A binder for this site has to cover nonpolar surface while also satisfying the charged groups around it. The target, the cell division protein SepF from Streptosporangiales, presents a helix bearing phenylalanines and small residues, with aspartates, arginines and a strand with available backbone groups close by. Covering any of these polar groups displaces water, a cost that a well-placed partner can repay.

Target sequence: MMVKTLRPRDYNEALHVGHFFRNKRVPVVMDLTALPDDVAKQFVDFAAGLVFGRGGDMDRLAPKVFLLVPAGLARPAIVPDASPAG

Starting minibinder, 71 residues: MKFYPIEITKIQWKILHSVLKEDGTEGAVAYVIEVSKNAVIVFAAPSLYKIFKKYKKKADSYRREFSGENQ

Folding the sequences together gives this model.
Amino acid sequence: MMVKTLRPRDYNEALHVGHFFRNKRVPVVMDLTALPDDVAKQFVDFAAGLVFGRGGDMDRLAPKVFLLVPAGLARPAIVPDASPAG
Amino acid sequence: MKFYPIEITKIQWKILHSVLKEDGTEGAVAYVIEVSKNAVIVFAAPSLYKIFKKYKKKADSYRREFSGENQ
């Protein structure tokens, strides 16, 4: 499964997140670590709007790193360290 | 058809609206009210409201914890 990783440096690059999630329909890792927190919040809102409109899922991989999964695609595995079976 | 109110940010609405326009499903929203400089209330059809309910708490959590002490 192809995953596109984007590390935006300003909010203008939010269009790239939208392009890959909505038009190309591939999972996107949105790495916001290069952004001020207030701009990073705008990216989170941008991503939430995409999920609201198209479905899919948004997960937090790290404090400022998020995974967007388009509807109908399998979520890329986040390999759990601990066994999920009880 | 019944429409349910939910509060989202203006950015979330802008992107949602763009998707609805592209998909031809603008009828999933009956009305939008601006409630602050950063937020709107969207009156959403049941199918859209279901998505809001599923993901809104998650999205709010992601934004809120985000503004902590970390860079």

In the starting model, the binder's first helix lies along the target helix that carries D45 and F52, and extends to target R22. The binder's second helix meets the same target helix and follows the strand from target D57 to R60. Each trial makes one replacement in the reference, meaning the best design so far. All structures and outcomes come from computational prediction of the interface, and none has been confirmed by experiment.

## Trial 1: T9H

T9H, in the binder's strand, is predicted to destabilize the complex. Threonine rests against target D45 and hydrogen bonds to it, whereas the histidine variant cannot be placed reliably. Histidine can also donate a hydrogen bond, but its larger ring probably cannot do so from the spot that the short hydroxyl occupies.

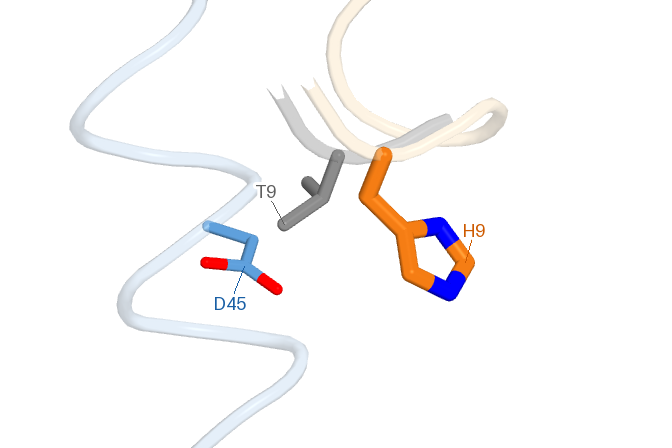
T9H overlaid on the reference pose, with the old side chain in gray, the new one in orange and target D45 in blue. Dashes in these pictures mark polar contacts in a single prediction; some don't hold up in repeat predictions, and the text doesn't count them.

## Trial 2: K58E

K58E, in the second helix, comes out far behind in the prediction. The lysine forms salt bridges with target D57 and D59 and a hydrogen bond to the backbone of target M58. With glutamate, no dependable binding geometry emerges. Reversing the charge beside these aspartates likely turns attraction into repulsion.

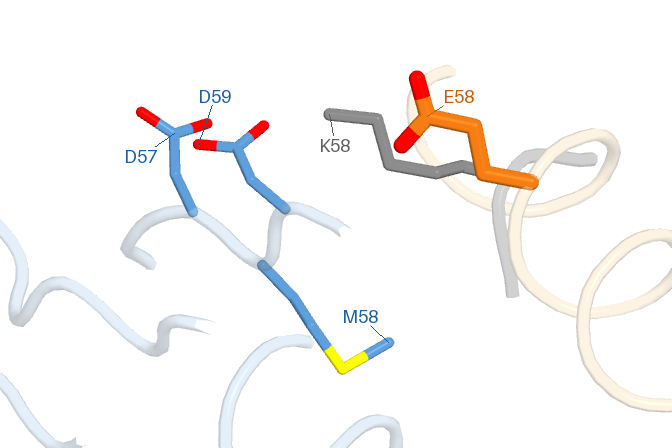
K58E beside target D57, M58 and D59.

## Trial 3: T9D

Back in the binder's strand, T9D is computed to be strongly unfavorable. The hydroxyl that bonds to target D45 gives way to a carboxylate, and the binder's placement becomes uncertain. Together with T9H, this suggests that the position needs a small neutral donor, with like charges adding a further penalty here.

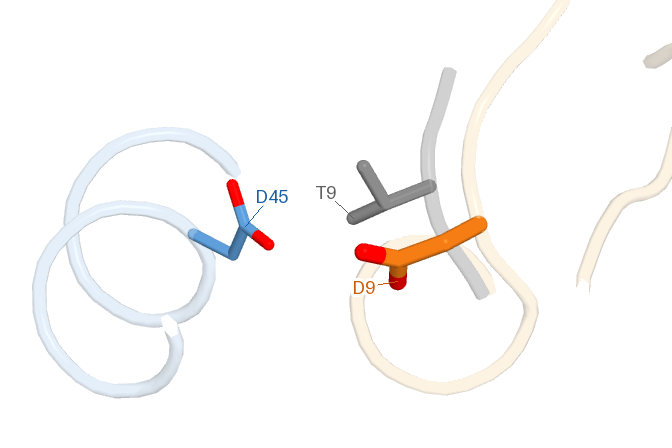
T9D overlaid on the reference pose, next to target D45.

## Trial 4: I15T

I15T, in the first helix, is predicted to stabilize the complex greatly, and the variant becomes the reference. Both side chains lie against target F46, G49 and L50, so the contacts alone do not explain the gain. Threonine keeps isoleucine's branched shape in a smaller volume, which may let the helix settle more comfortably over the glycine.

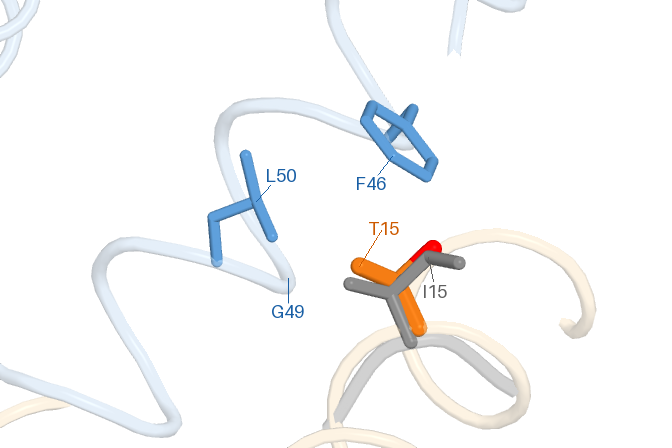
I15T facing target F46, G49 and L50.

## Trial 5: F66I

F66I, in the binder's second helix, leaves the prediction essentially unchanged and is not kept. The phenylalanine touches target D37, A40, K41, V44, K64 and F66. Isoleucine retains all of these except V44, while binder Y55 gains a hydrogen bond to target D57. An aliphatic group appears able to stand in for the ring.

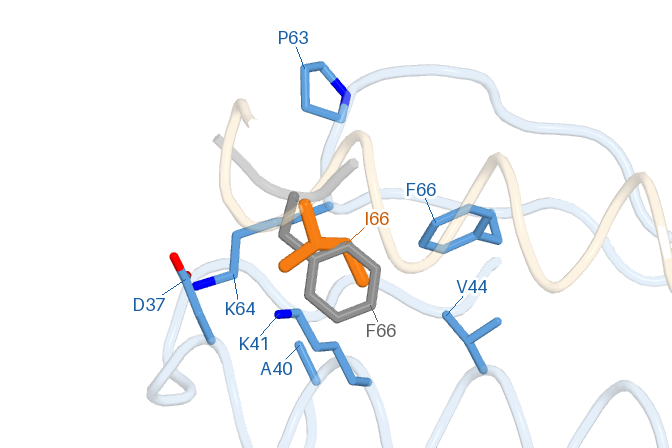
F66I among target D37, A40, K41, V44, K64 and F66.

## Trial 6: F66D

At the same binder position, F66D comes out behind in the prediction. Aspartate hydrogen bonds to the backbone of target K64 and still touches target K64 and F66, but it loses target D37, A40, K41 and V44. Binder Y62 also loses its bond to the backbone of target M58. The new polar contact apparently does not repay these losses.

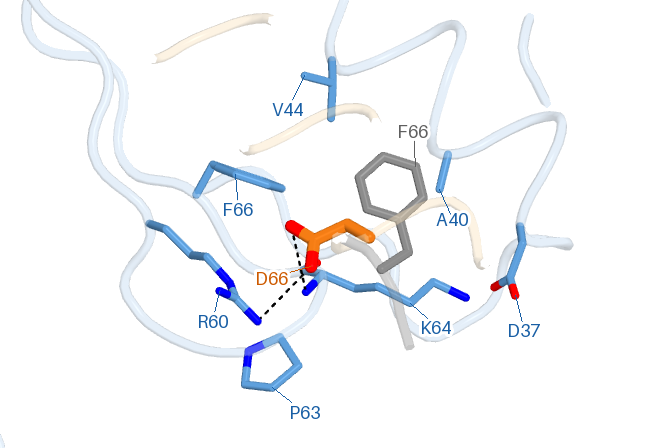
F66D with target D37, A40, V44, K64 and F66.

## Trial 7: V19D

V19D, in the first helix, is predicted to destabilize the complex severely. Valine nestles against target R22, G53 and R54, while the aspartate variant has no trustworthy docked arrangement. Nearby arginines might seem to invite an acid, but binder E22 and D23 already pair with them. A charge pressed against the glycine would probably shed water with little compensation.

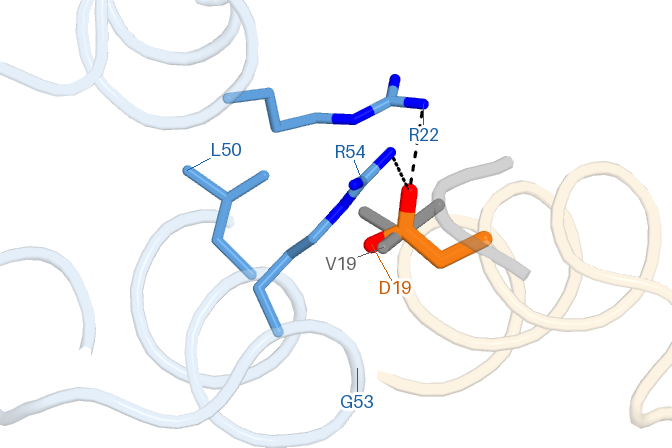
V19D near target R22, L50, G53 and R54.

## Trial 8: Y62W

The replacement Y62W, in the second helix, is computed to be unfavorable. Tryptophan still covers target M58, D59, R60 and F66, but the tyrosine's hydrogen bonds to the M58 and R60 backbone disappear. Elsewhere, binder V19 gains contact with target L50 and binder Y55 bonds to target D57, while binder I8 and R63 lose packing against target F52 and D45, respectively. The missing hydroxyl is the likeliest cause.

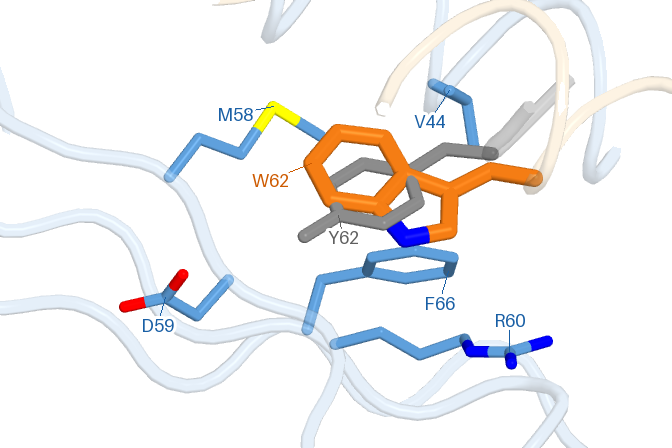
Y62W against target V44, M58, D59, R60 and F66.

## Trial 9: F52M

F52M, in the binder's second helix, comes out far ahead in the prediction and joins I15T in the reference. Old and new side chains both touch the target's own F52. The differences lie nearby: binder Y55 gains a hydrogen bond to target D57 and contact with target M58, and binder Y62 reaches target V44. Flexible methionine may accommodate the target ring more easily, letting the whole helix seat better.

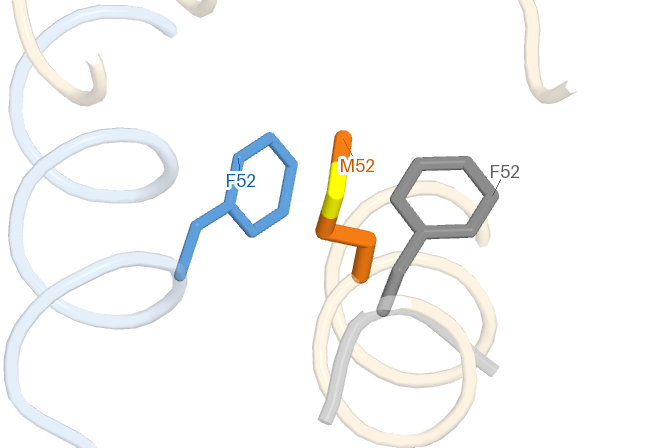
Binder F52M beside target F52.

## Trial 10: Q12N

Q12N, in the first helix, is computed to be highly unfavorable. Glutamine hydrogen bonds to target D45 and lies along target D45, A48 and F52. Asparagine offers the same amide on a chain one carbon shorter, yet yields no reliable complex. Reach therefore seems to matter as well as the functional group.

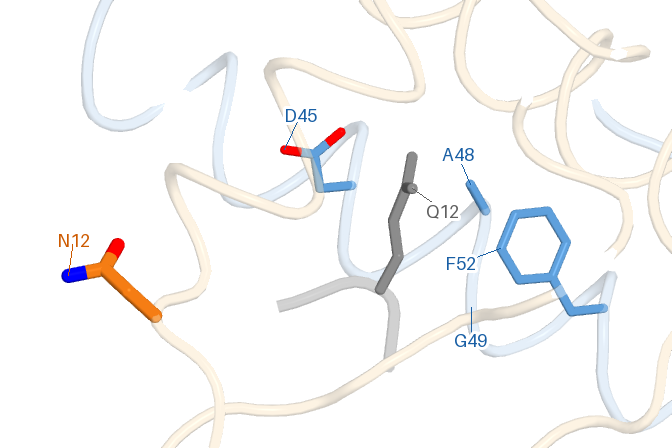
Q12N overlaid on the reference pose, with target D45, A48, G49 and F52.

## Trial 11: E65Y

E65Y, in the second helix, comes out level in the prediction, so the reference stands. The glutamate touches target R60, though without the salt bridge seen in the starting model. Tyrosine keeps that contact and adds target P63. Extra contact at this edge of the site seems to be worth little.

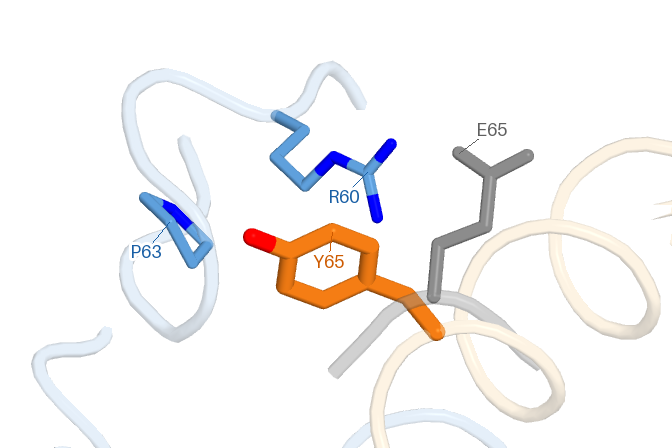
E65Y next to target R60 and P63.

## Trial 12: V19W

V19W falls far behind the reference in the prediction. Valine's fit against target R22, G53 and R54 gives way to a complex that cannot be modelled with confidence. The indole is probably too large for such a close approach to glycine. Taken with V19D, this points to a need for a side chain both compact and uncharged.

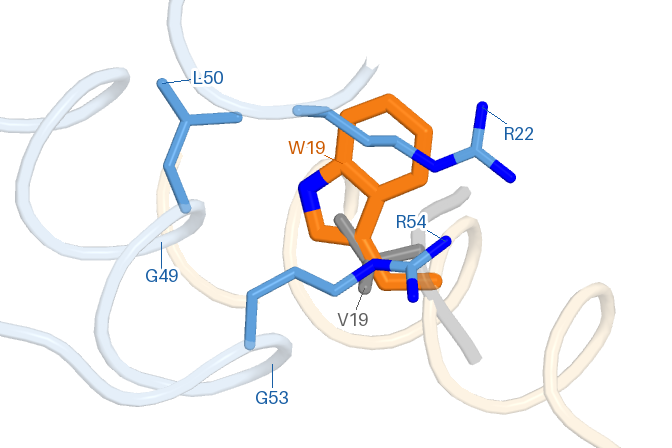
V19W among target R22, G49, L50, G53 and R54.

## Trial 13: F66I

F66I, now made in a binder carrying M52, is predicted to stabilize the complex and is carried forward. As before, isoleucine gives up target V44 and keeps target D37, A40, K41, K64 and F66, so its contacts do not explain the difference from trial 5. The value of a replacement may depend on how the rest of its helix sits.

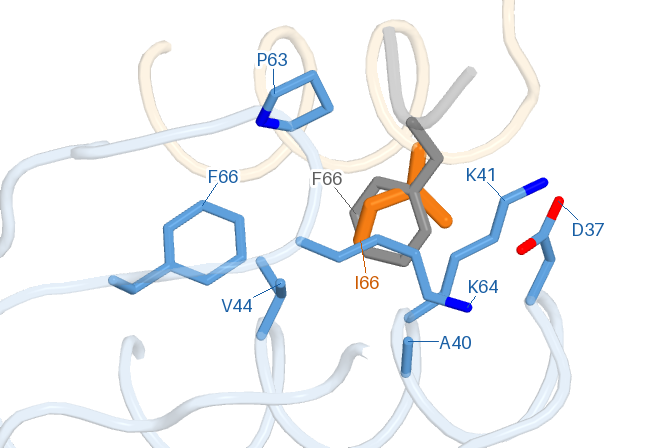
F66I with target D37, A40, K41, V44, K64 and F66.

## Trial 14: Y55A

Y55A, in the second helix, is computed to be roughly neutral and is not adopted. Alanine still touches target V51 and F52, but loses the packing against target D57 and M58 and the hydrogen bonds to target D57 and the G56 backbone. Binder K56 gains contact with target F52, while binder Y62 loses target V44. The tyrosine's extensive contacts apparently contribute little on balance.

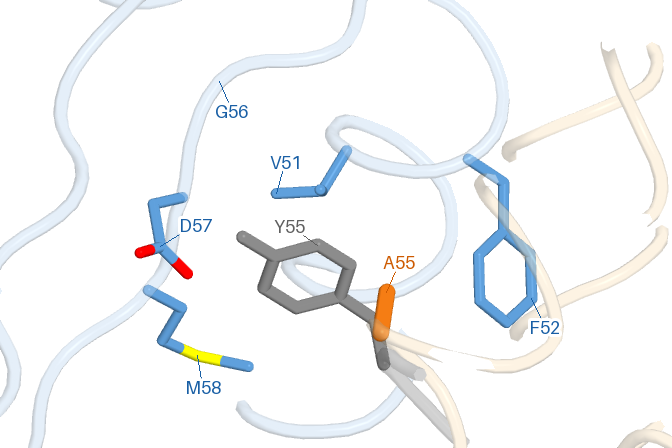
Y55A near target V51, F52, G56, D57 and M58.

## Trial 15: I11V

I11V, in the first helix, makes no appreciable difference to the prediction, and isoleucine stays. The shorter valine no longer reaches target Q42 but remains against target D45 and F46. This suggests that the contact with Q42 is dispensable.

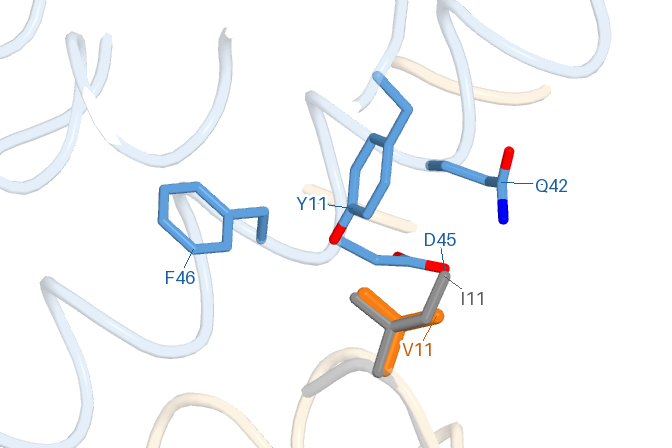
I11V with target Y11, Q42, D45 and F46.

## Trial 16: M52E

M52E is predicted to destabilize the complex sharply. Methionine lies against the ring of target F52, whereas the glutamate variant finds no convincing placement. Phenylalanine and methionine both offer that ring a nonpolar surface. Glutamate resembles methionine in length, but its charge is probably costly to bury there.

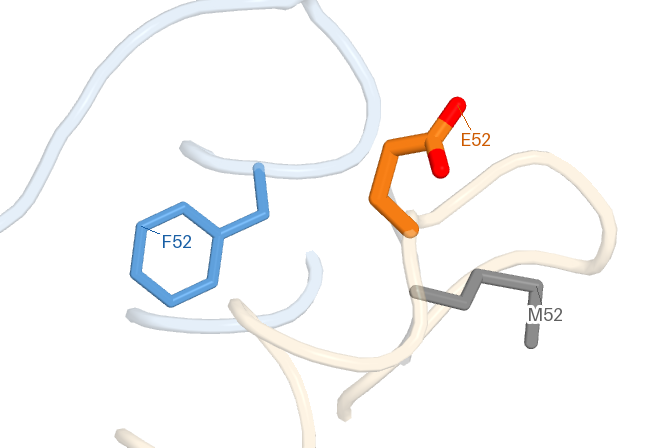
Binder M52E facing target F52.

## Trial 17: K56R

K56R, in the second helix, comes out about even in the prediction and is not retained. Lysine and arginine each only graze target F52. Exchanging one long cation for another seems to matter little where so little of it meets the target.

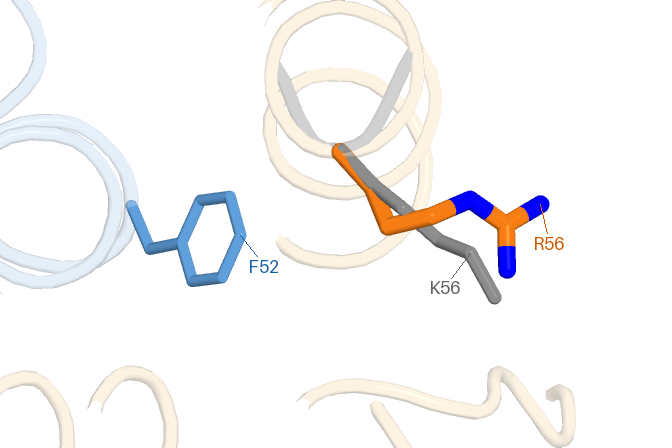
K56R near target F52.

## Trial 18: Q12V

Q12V is computed to be very unfavorable. Valine cannot supply glutamine's hydrogen bond to target D45 and is probably too short to span target A48 and F52 as well. The modelled binding mode becomes unreliable, as it does with asparagine. Both results fit a need for a polar tip held at glutamine's length.

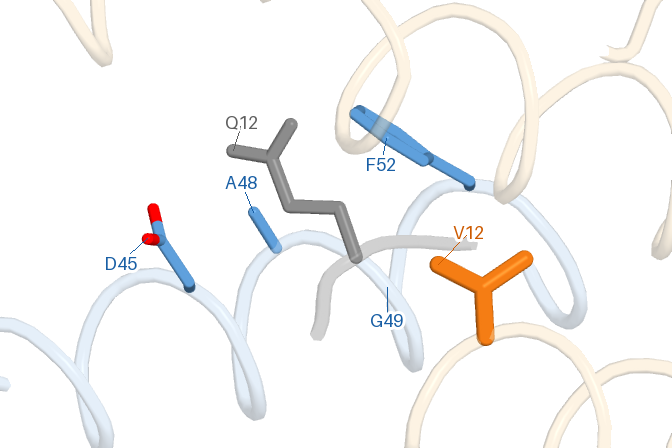
Q12V overlaid on the reference pose, with target D45, A48, G49 and F52.

## Trial 19: K56A

K56A is predicted neither to stabilize nor to destabilize the complex appreciably, and the reference is unchanged. Alanine rests against target F52, which lysine merely brushes. Since lysine, arginine and alanine fare alike, neither length nor positive charge appears important at this position.

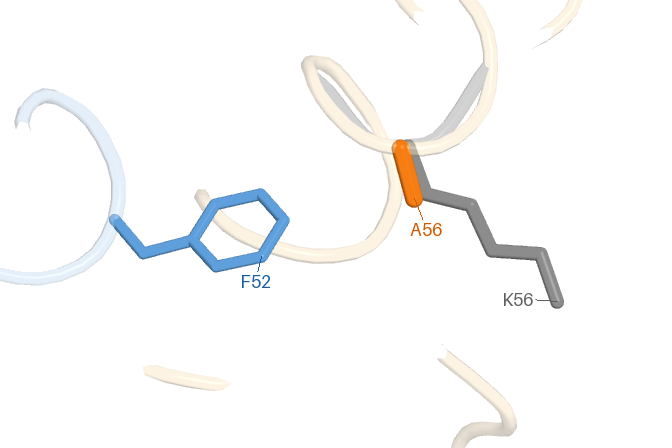
K56A beside target F52.

## What this target wants from a binder

The best design of the series carries I15T, F52M and F66I. It comes out far ahead of the starting design in the prediction, and its interface is modelled with confidence.

Its sequence: MKFYPIEITKIQWKTLHSVLKEDGTEGAVAYVIEVSKNAVIVFAAPSLYKIMKKYKKKADSYRREISGENQ

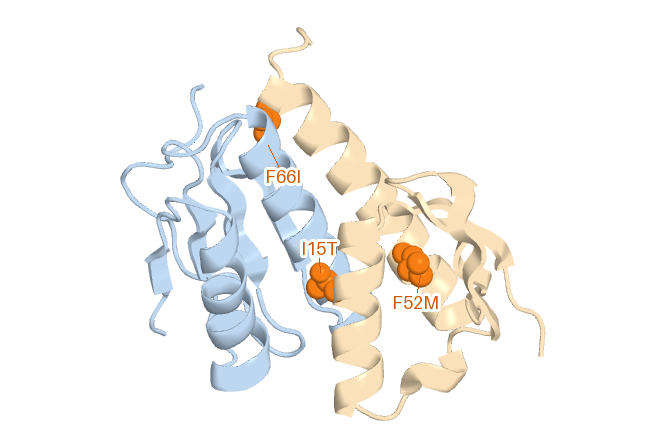
The whole complex, with the target in pale blue, the binder in pale orange and the side chains from I15T, F52M and F66I as orange spheres.

The predictions favor precisely matched polar partners for the target's acids and exposed backbone. Target D45 is best served by a short hydroxyl at binder position 9 and a full-length glutamine at 12. Along the target strand, the preferred partners are binder K58, whose positive charge meets target D57 and D59, and binder Y62, which combines ring packing with hydrogen bonds to the backbone.

Where the binder packs closely, the predictions favor modest size. Threonine is preferred to isoleucine at binder position 15, over target G49, and valine suits binder position 19, over target G53. Flexible, nonpolar methionine does best at binder position 52. Binder position 66 calls for a hydrophobic side chain, with isoleucine ahead once M52 is present. Binder positions 11, 55, 56 and 65 tolerate the replacements tried, even when contacts come or go.

The changes to avoid, by these predictions, are acids at binder positions 9, 19, 52, 58 and 66, bulky rings at 9 and 19, a shorter side chain at 12, and tryptophan in place of the tyrosine at 62.